Side-chain replacements in an antibody Fv directed at an HPr family phosphocarrier protein

The target, an HPr family phosphocarrier protein from Eubacteriales, had the sequence: MIKTQVDLRNHNIIGRERAALIASTASRFQSTLTLERDGIVLNLKSMIGLLSQTIPKDGQIWVVADGVDEKDATEAVMKVLQL

The starting antibody Fv had the sequence: VH: EVQLVESGGGLIQPGGSLRLSCVVSGFTISSYIMSWIRQAPGKGLEWVSVIWIDGYTEYADSVKGRFTISRDSSQNTLYLQMNSLRAEDTAVYYCARRADSRLAWGQGTLVTVSS VL: DIQMTQSPSPLSASVGDRVTITCQASQDVLNYLNWYQQKPGKAPKLLIHDANKLEAGVPSRFSGSGSGTDFTFTISSLQPEDIATYYCQQNLWVRVTFGGGTKVEIK

The site comprised a helical face running from Arg16 to Arg28, the loop residues Lys45 and Ser46, a helical stretch from Met47 to Leu51, and a helical edge bearing Ala76, Lys79 and Val80. Numbering is sequential along each chain, and residues not labelled heavy-chain or light-chain belong to the target. All structures and effects on binding were computed rather than measured. Each mutant was made from, and compared with, the best design up to that point, termed the working design.

(1) Heavy-chain D54Y with light-chain Y32F/L92M brought a large decline in predicted affinity. Heavy-chain Asp54 had hydrogen-bonded to Ser46 and the backbone of Met47 and Ile48, an arrangement suited to a small carboxylate and probably not to a bulky ring. The milder light-chain replacements lay against Arg28 and Leu21. The mutant could not be placed reliably on the target, so its new contacts were unknown.

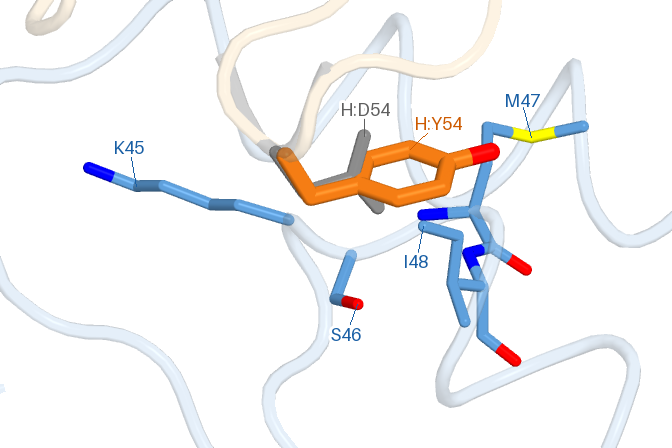
Heavy-chain D54Y laid onto the earlier design's pose beside Lys45 to Ile48, with the old side chain gray, the new one orange and target residues blue. Each close-up shows one of several predicted models, with close polar atoms joined by dashes; the description keeps to bonds found in a majority of the models.

(2) Bearing heavy-chain W52T/Y56M/R98L, the binder was predicted to bind much less strongly. Heavy-chain Trp52 had covered Ala23, Ser24 and Met47, while heavy-chain Tyr56 had lain against Met47, Ile48 and Leu51 and hydrogen-bonded to Arg16. Removing both rings, along with the hydrogen bonds from heavy-chain Arg98 to Ser24, may explain why no dependable complex emerged.

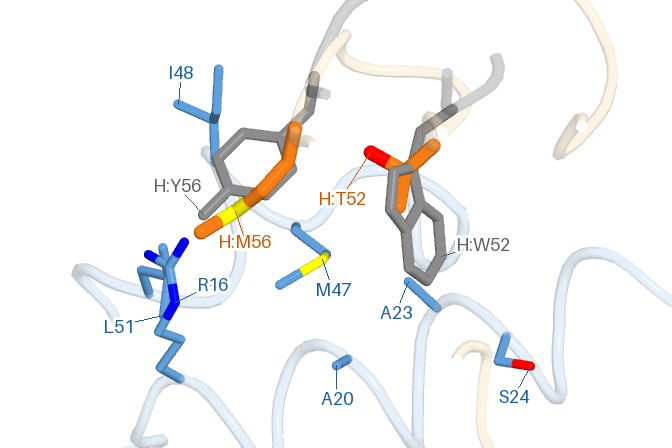
Heavy-chain W52T/Y56M near Arg16, Ala23, Ser24, Met47, Ile48 and Leu51.

(3) The mutant combining heavy-chain Y56K with light-chain V94A was judged far worse in predicted binding. Its orientation was uncertain, but lysine would plausibly cover the nonpolar patch around Met47 poorly and bring a positive charge near Arg16. Alanine also shortened the light-chain side chain that had rested on Ser24.

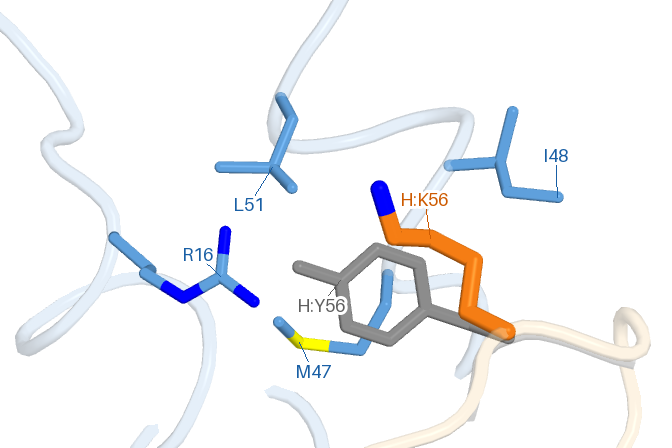
Heavy-chain Y56K laid onto the earlier design's pose, with Arg16, Met47, Ile48 and Leu51.

(4) When heavy-chain W52F/D100V was introduced, predicted binding improved greatly. The phenylalanine kept the tryptophan's contacts and added Ala20, suggesting that the smaller ring sat better against the helix. The valine hydrogen-bonded through its backbone to Arg28, which the aspartate had only grazed. Heavy-chain Ile33, Ile53 and Asp54 gained packing on Ser24, Ser27 and Met47, respectively. In exchange, heavy-chain Arg98 and Ser101 lost hydrogen bonds to Ser24 and Arg28, and heavy-chain Tyr56 left Ile48. The two replacements, whose contributions could not be separated, entered the working design together.

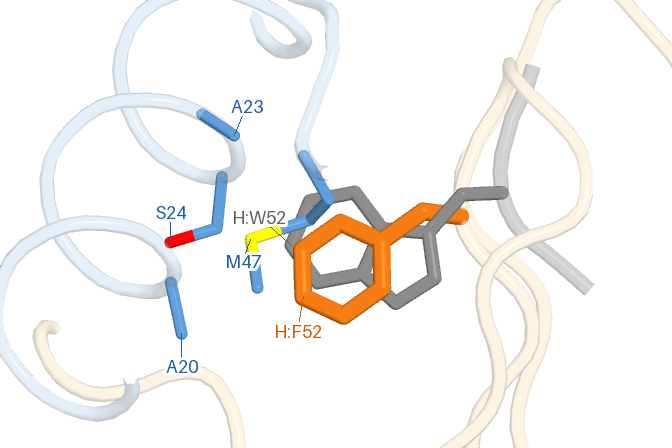
Heavy-chain W52F with Ala20, Ala23, Ser24 and Met47.

(5) Heavy-chain D54I/S101Y with light-chain Y32D gave a much looser binder in the prediction, with no trustworthy placement. Isoleucine could not reproduce the side-chain hydrogen bonds of heavy-chain Asp54 around Ser46, a likely liability. The other two replacements altered residues that had only brushed Arg28 and, for light-chain Tyr32, Ala76.

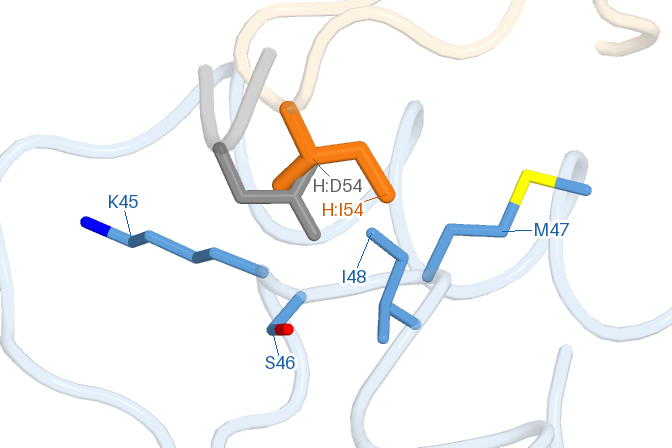
Heavy-chain D54I beside Lys45, Ser46, Met47 and Ile48.

(6) For heavy-chain A99P with light-chain L30F/Y32H, the computed outlook for binding was strongly negative. All three original residues had been marginal, heavy-chain Ala99 near Arg28, light-chain Leu30 near Lys79 and Leu83, and light-chain Tyr32 near Arg28 and Ala76. Such light contacts did not explain the loss of a well-defined complex, although proline may have distorted CDR-H3.

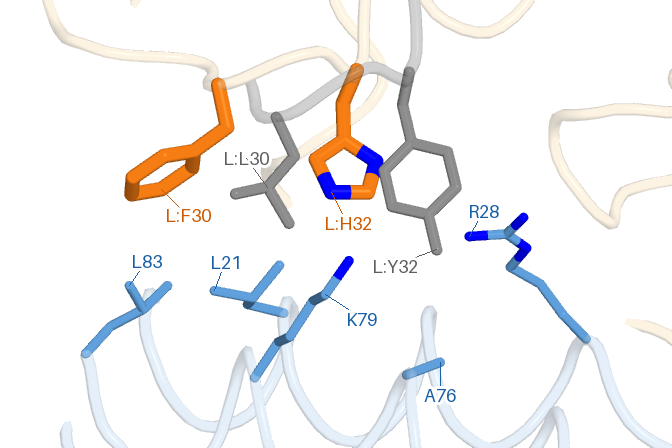
Light-chain L30F/Y32H with Leu21, Arg28, Ala76, Lys79 and Leu83.

(7) Light-chain L30Y/Y32W/W93R produced a decline in predicted affinity. The new tyrosine reached Lys79, and the new tryptophan lay against Thr25, Arg28 and Ala76. The arginine retained the packing of light-chain Trp93 on Glu17 and Leu21 and added a salt bridge to Glu17. These richer contacts did not account for the result, though a charged side chain may have been a poorer cover for Leu21 than an indole ring.

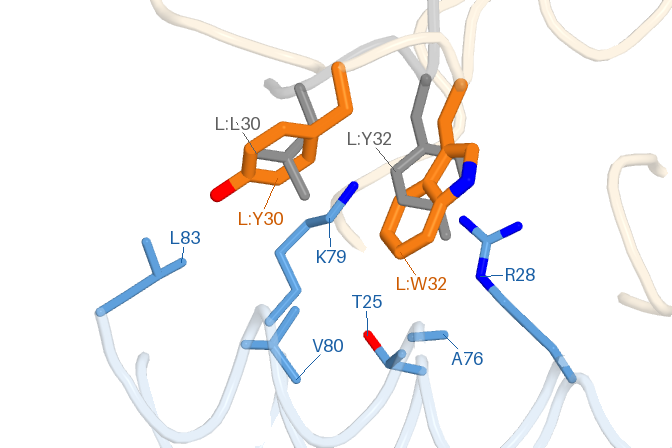
Light-chain L30Y/Y32W with Thr25, Arg28, Ala76, Lys79, Val80 and Leu83.

(8) With light-chain N91D/V94E, the binder was expected to bind with about unchanged strength. The aspartate kept the asparagine's backbone hydrogen bond to Arg28 and added a salt bridge. The glutamate exchanged the valine's contact with Ser24 for packing on Ala20 and a salt bridge to Arg16. The cost of stripping water from the charges may have offset these pairings, and the working design was left as it was.

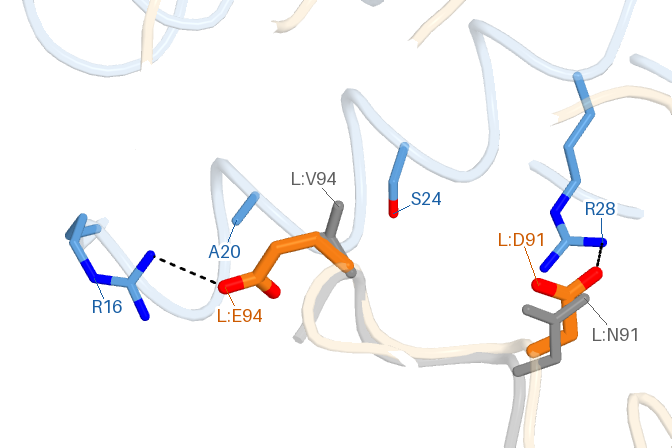
Light-chain N91D/V94E with Arg16, Ala20, Ser24 and Arg28.

(9) The heavy-chain R98K/V100G mutant was judged worse in predicted binding. Lysine lost the arginine's packing on Ser24 while leaving a positive charge close to Arg28. Glycine preserved the valine's backbone hydrogen bond to Arg28, so the contacts pointed tentatively to the lysine as the cause.

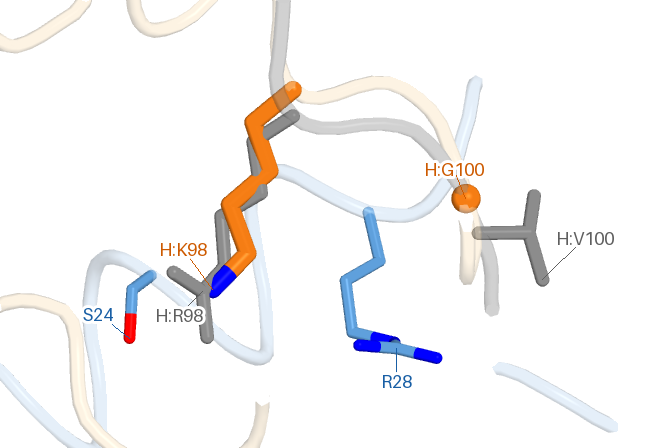
Heavy-chain R98K/V100G with Ser24 and Arg28.

(10) When heavy-chain D54E and light-chain N91R/L92W were introduced, predicted binding declined sharply and the Fv had no settled position. Glutamate kept the charge of heavy-chain Asp54 but may have been too long for its hydrogen bonds around Ser46. In the light chain, arginine placed a like charge by Arg28, and tryptophan added bulk where leucine had met Leu21. Any of these could have been responsible.

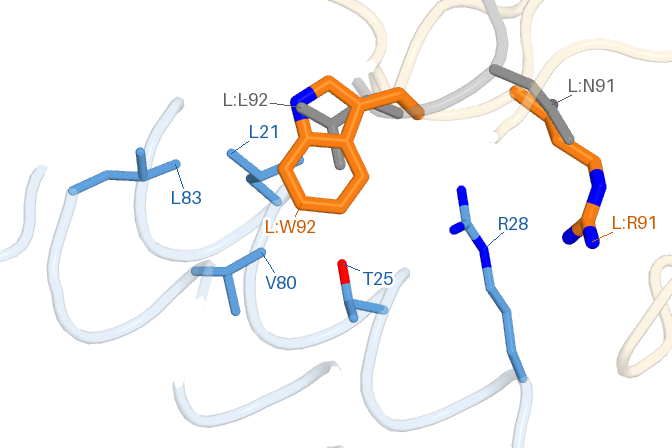
Light-chain N91R/L92W with Leu21, Thr25, Arg28, Val80 and Leu83.

(11) Heavy-chain F52E/S101E with light-chain V94Y yielded a far looser predicted binder whose contacts could not be assigned. Heavy-chain Phe52 had covered the largely nonpolar surface of Ala20, Ala23, Ser24 and Met47, where a carboxylate would probably find no countercharge. The accompanying replacements put an acid near Arg28 and a large ring near Ser24, with unknown individual effects.

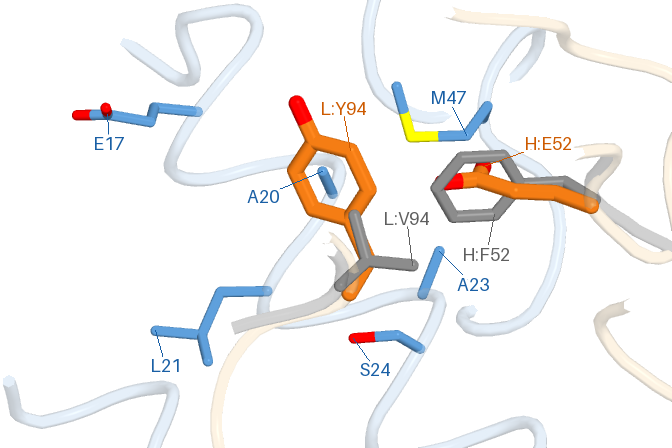
Heavy-chain F52E and light-chain V94Y laid onto the earlier design's pose, with Glu17, Ala20, Leu21, Ala23, Ser24 and Met47.

(12) For heavy-chain E58D with light-chain N91D/R95P, the computed outlook for binding was positive. Heavy-chain Asp58 formed a salt bridge with Arg16, which the longer glutamate had only skimmed, and proline removed the light-chain positive charge near that same arginine. Light-chain Asp91 again paired with Arg28. Heavy-chain Tyr56 regained Ile48, and light-chain Val94 shifted from Ser24 to Ala20. Because light-chain N91D had also been present in the neutral mutant 8, the better charge balance around Arg16 was the likelier source of the gain. All three replacements were carried forward.

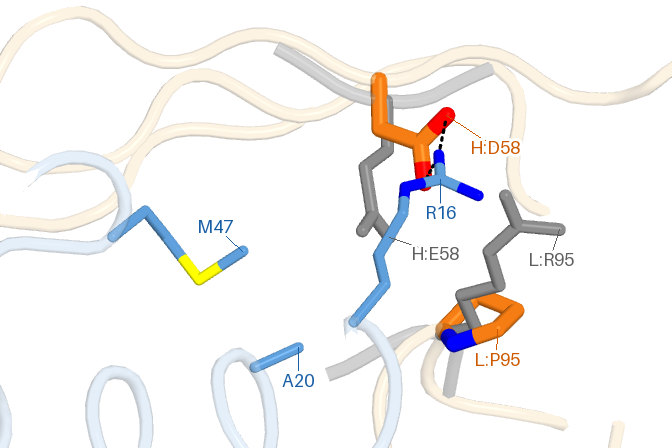
Heavy-chain E58D and light-chain R95P with Arg16, Ala20 and Met47.

(13) Heavy-chain F52L/Y56M/A99N led to a large fall in predicted affinity. Leucine held only Met47, giving up Ala20, Ala23 and Ser24. Methionine kept Met47 and Ile48 but lost Leu51 and the hydrogen bond to Arg16. The asparagine, like the alanine before it, scarcely reached Arg28. Although heavy-chain Arg98 recovered a hydrogen bond to Ser24, this apparently could not compensate for the surface left uncovered by the two rings.

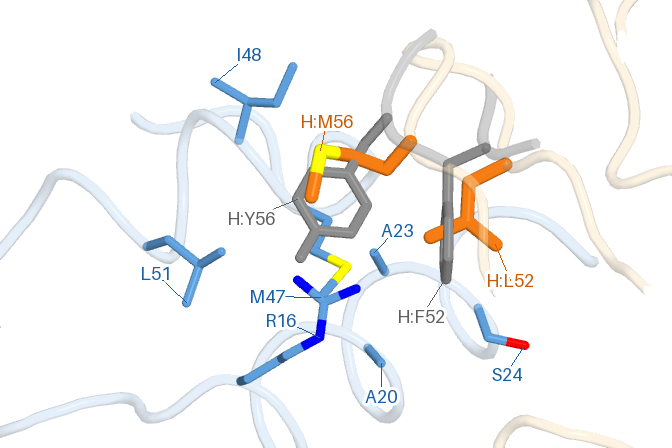
Heavy-chain F52L/Y56M with Arg16, Ala20, Ala23, Ser24, Met47, Ile48 and Leu51.

(14) Carrying heavy-chain V100G and light-chain N31K/V94E, the binder was predicted to bind more strongly. Light-chain Glu94 packed on Ser24 as well as Ala20, this time without a salt bridge to Arg16. Light-chain Lys31, like the asparagine it replaced, made no lasting contact, although neighbouring light-chain Leu30 now reached Lys79. Heavy-chain Gly100 lost the backbone hydrogen bond to Arg28, but heavy-chain Arg98 no longer lay close to that like charge. The glycine and glutamate had appeared in mutants 9 and 8 without a gain, so any benefit from them probably depended on context. This mutant became the working design.

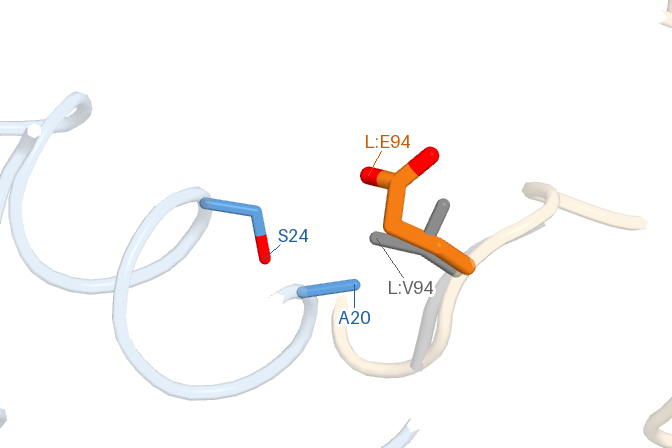
Light-chain V94E with Ala20 and Ser24.

(15) The heavy-chain F52L/I53R/Y56I mutant was judged far worse in predicted binding, and no reliable arrangement was obtained. The rings over Ala20, Ala23, Ser24, Met47, Ile48 and Leu51 had both given way to smaller aliphatic side chains, which presumably covered less, as in mutant 13. The arginine also introduced a charge where heavy-chain Ile53 had rested on Ser27.

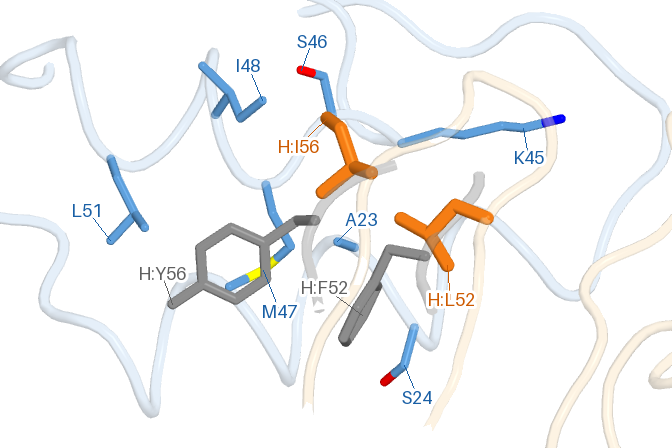
Heavy-chain F52L/Y56I laid onto the earlier design's pose, with Ala23, Ser24, Lys45 to Ile48 and Leu51.

The best design overall was mutant 14, which differed from the start by heavy-chain W52F/E58D/D100G and light-chain N31K/N91D/V94E/R95P. Its interface was modelled with confidence, and its predicted binding far exceeded that of the starting Fv.

Its sequence was: VH: EVQLVESGGGLIQPGGSLRLSCVVSGFTISSYIMSWIRQAPGKGLEWVSVIFIDGYTDYADSVKGRFTISRDSSQNTLYLQMNSLRAEDTAVYYCARRAGSRLAWGQGTLVTVSS VL: DIQMTQSPSPLSASVGDRVTITCQASQDVLKYLNWYQQKPGKAPKLLIHDANKLEAGVPSRFSGSGSGTDFTFTISSLQPEDIATYYCQQDLWEPVTFGGGTKVEIK

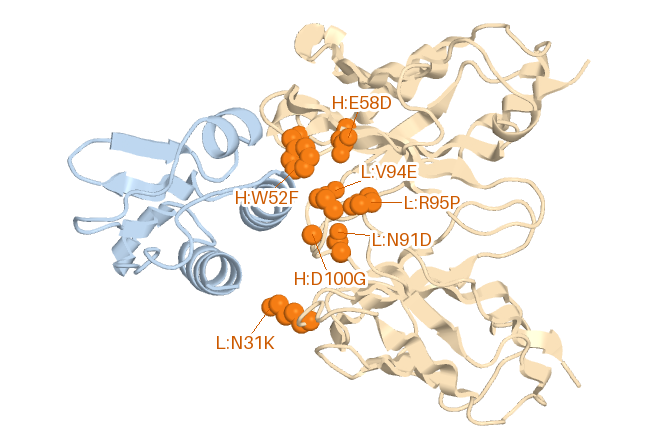
The whole final complex, with the target pale blue, the binder pale orange and side chains that differ from the start as orange spheres.

Taken together, the predictions favored an interface built on CDR-H2, although no replacement was tested alone. Its core was heavy-chain Phe52 over Ala20, Ala23, Ser24 and Met47, heavy-chain Tyr56 over Met47, Ile48 and Leu51, and the short carboxylate of heavy-chain Asp54 bonded to Ser46 and the adjoining backbone. The flanking arginines were matched by aspartates, heavy-chain Asp58 for Arg16 and light-chain Asp91 for Arg28, though the latter showed no clear benefit of its own. Heavy-chain Ile33 and Ile53 and light-chain Tyr32, Leu92, Trp93 and Glu94 completed the packing along the helix from Glu17 to Arg28. The predictions argued against non-aromatic residues at heavy-chain positions 52 and 56, against replacing heavy-chain Asp54 even in a mutant that kept its charge, and against new positive charges beside Arg16 or Arg28. Larger rings at the light-chain edge and additional salt bridges were not in themselves enough to improve predicted binding.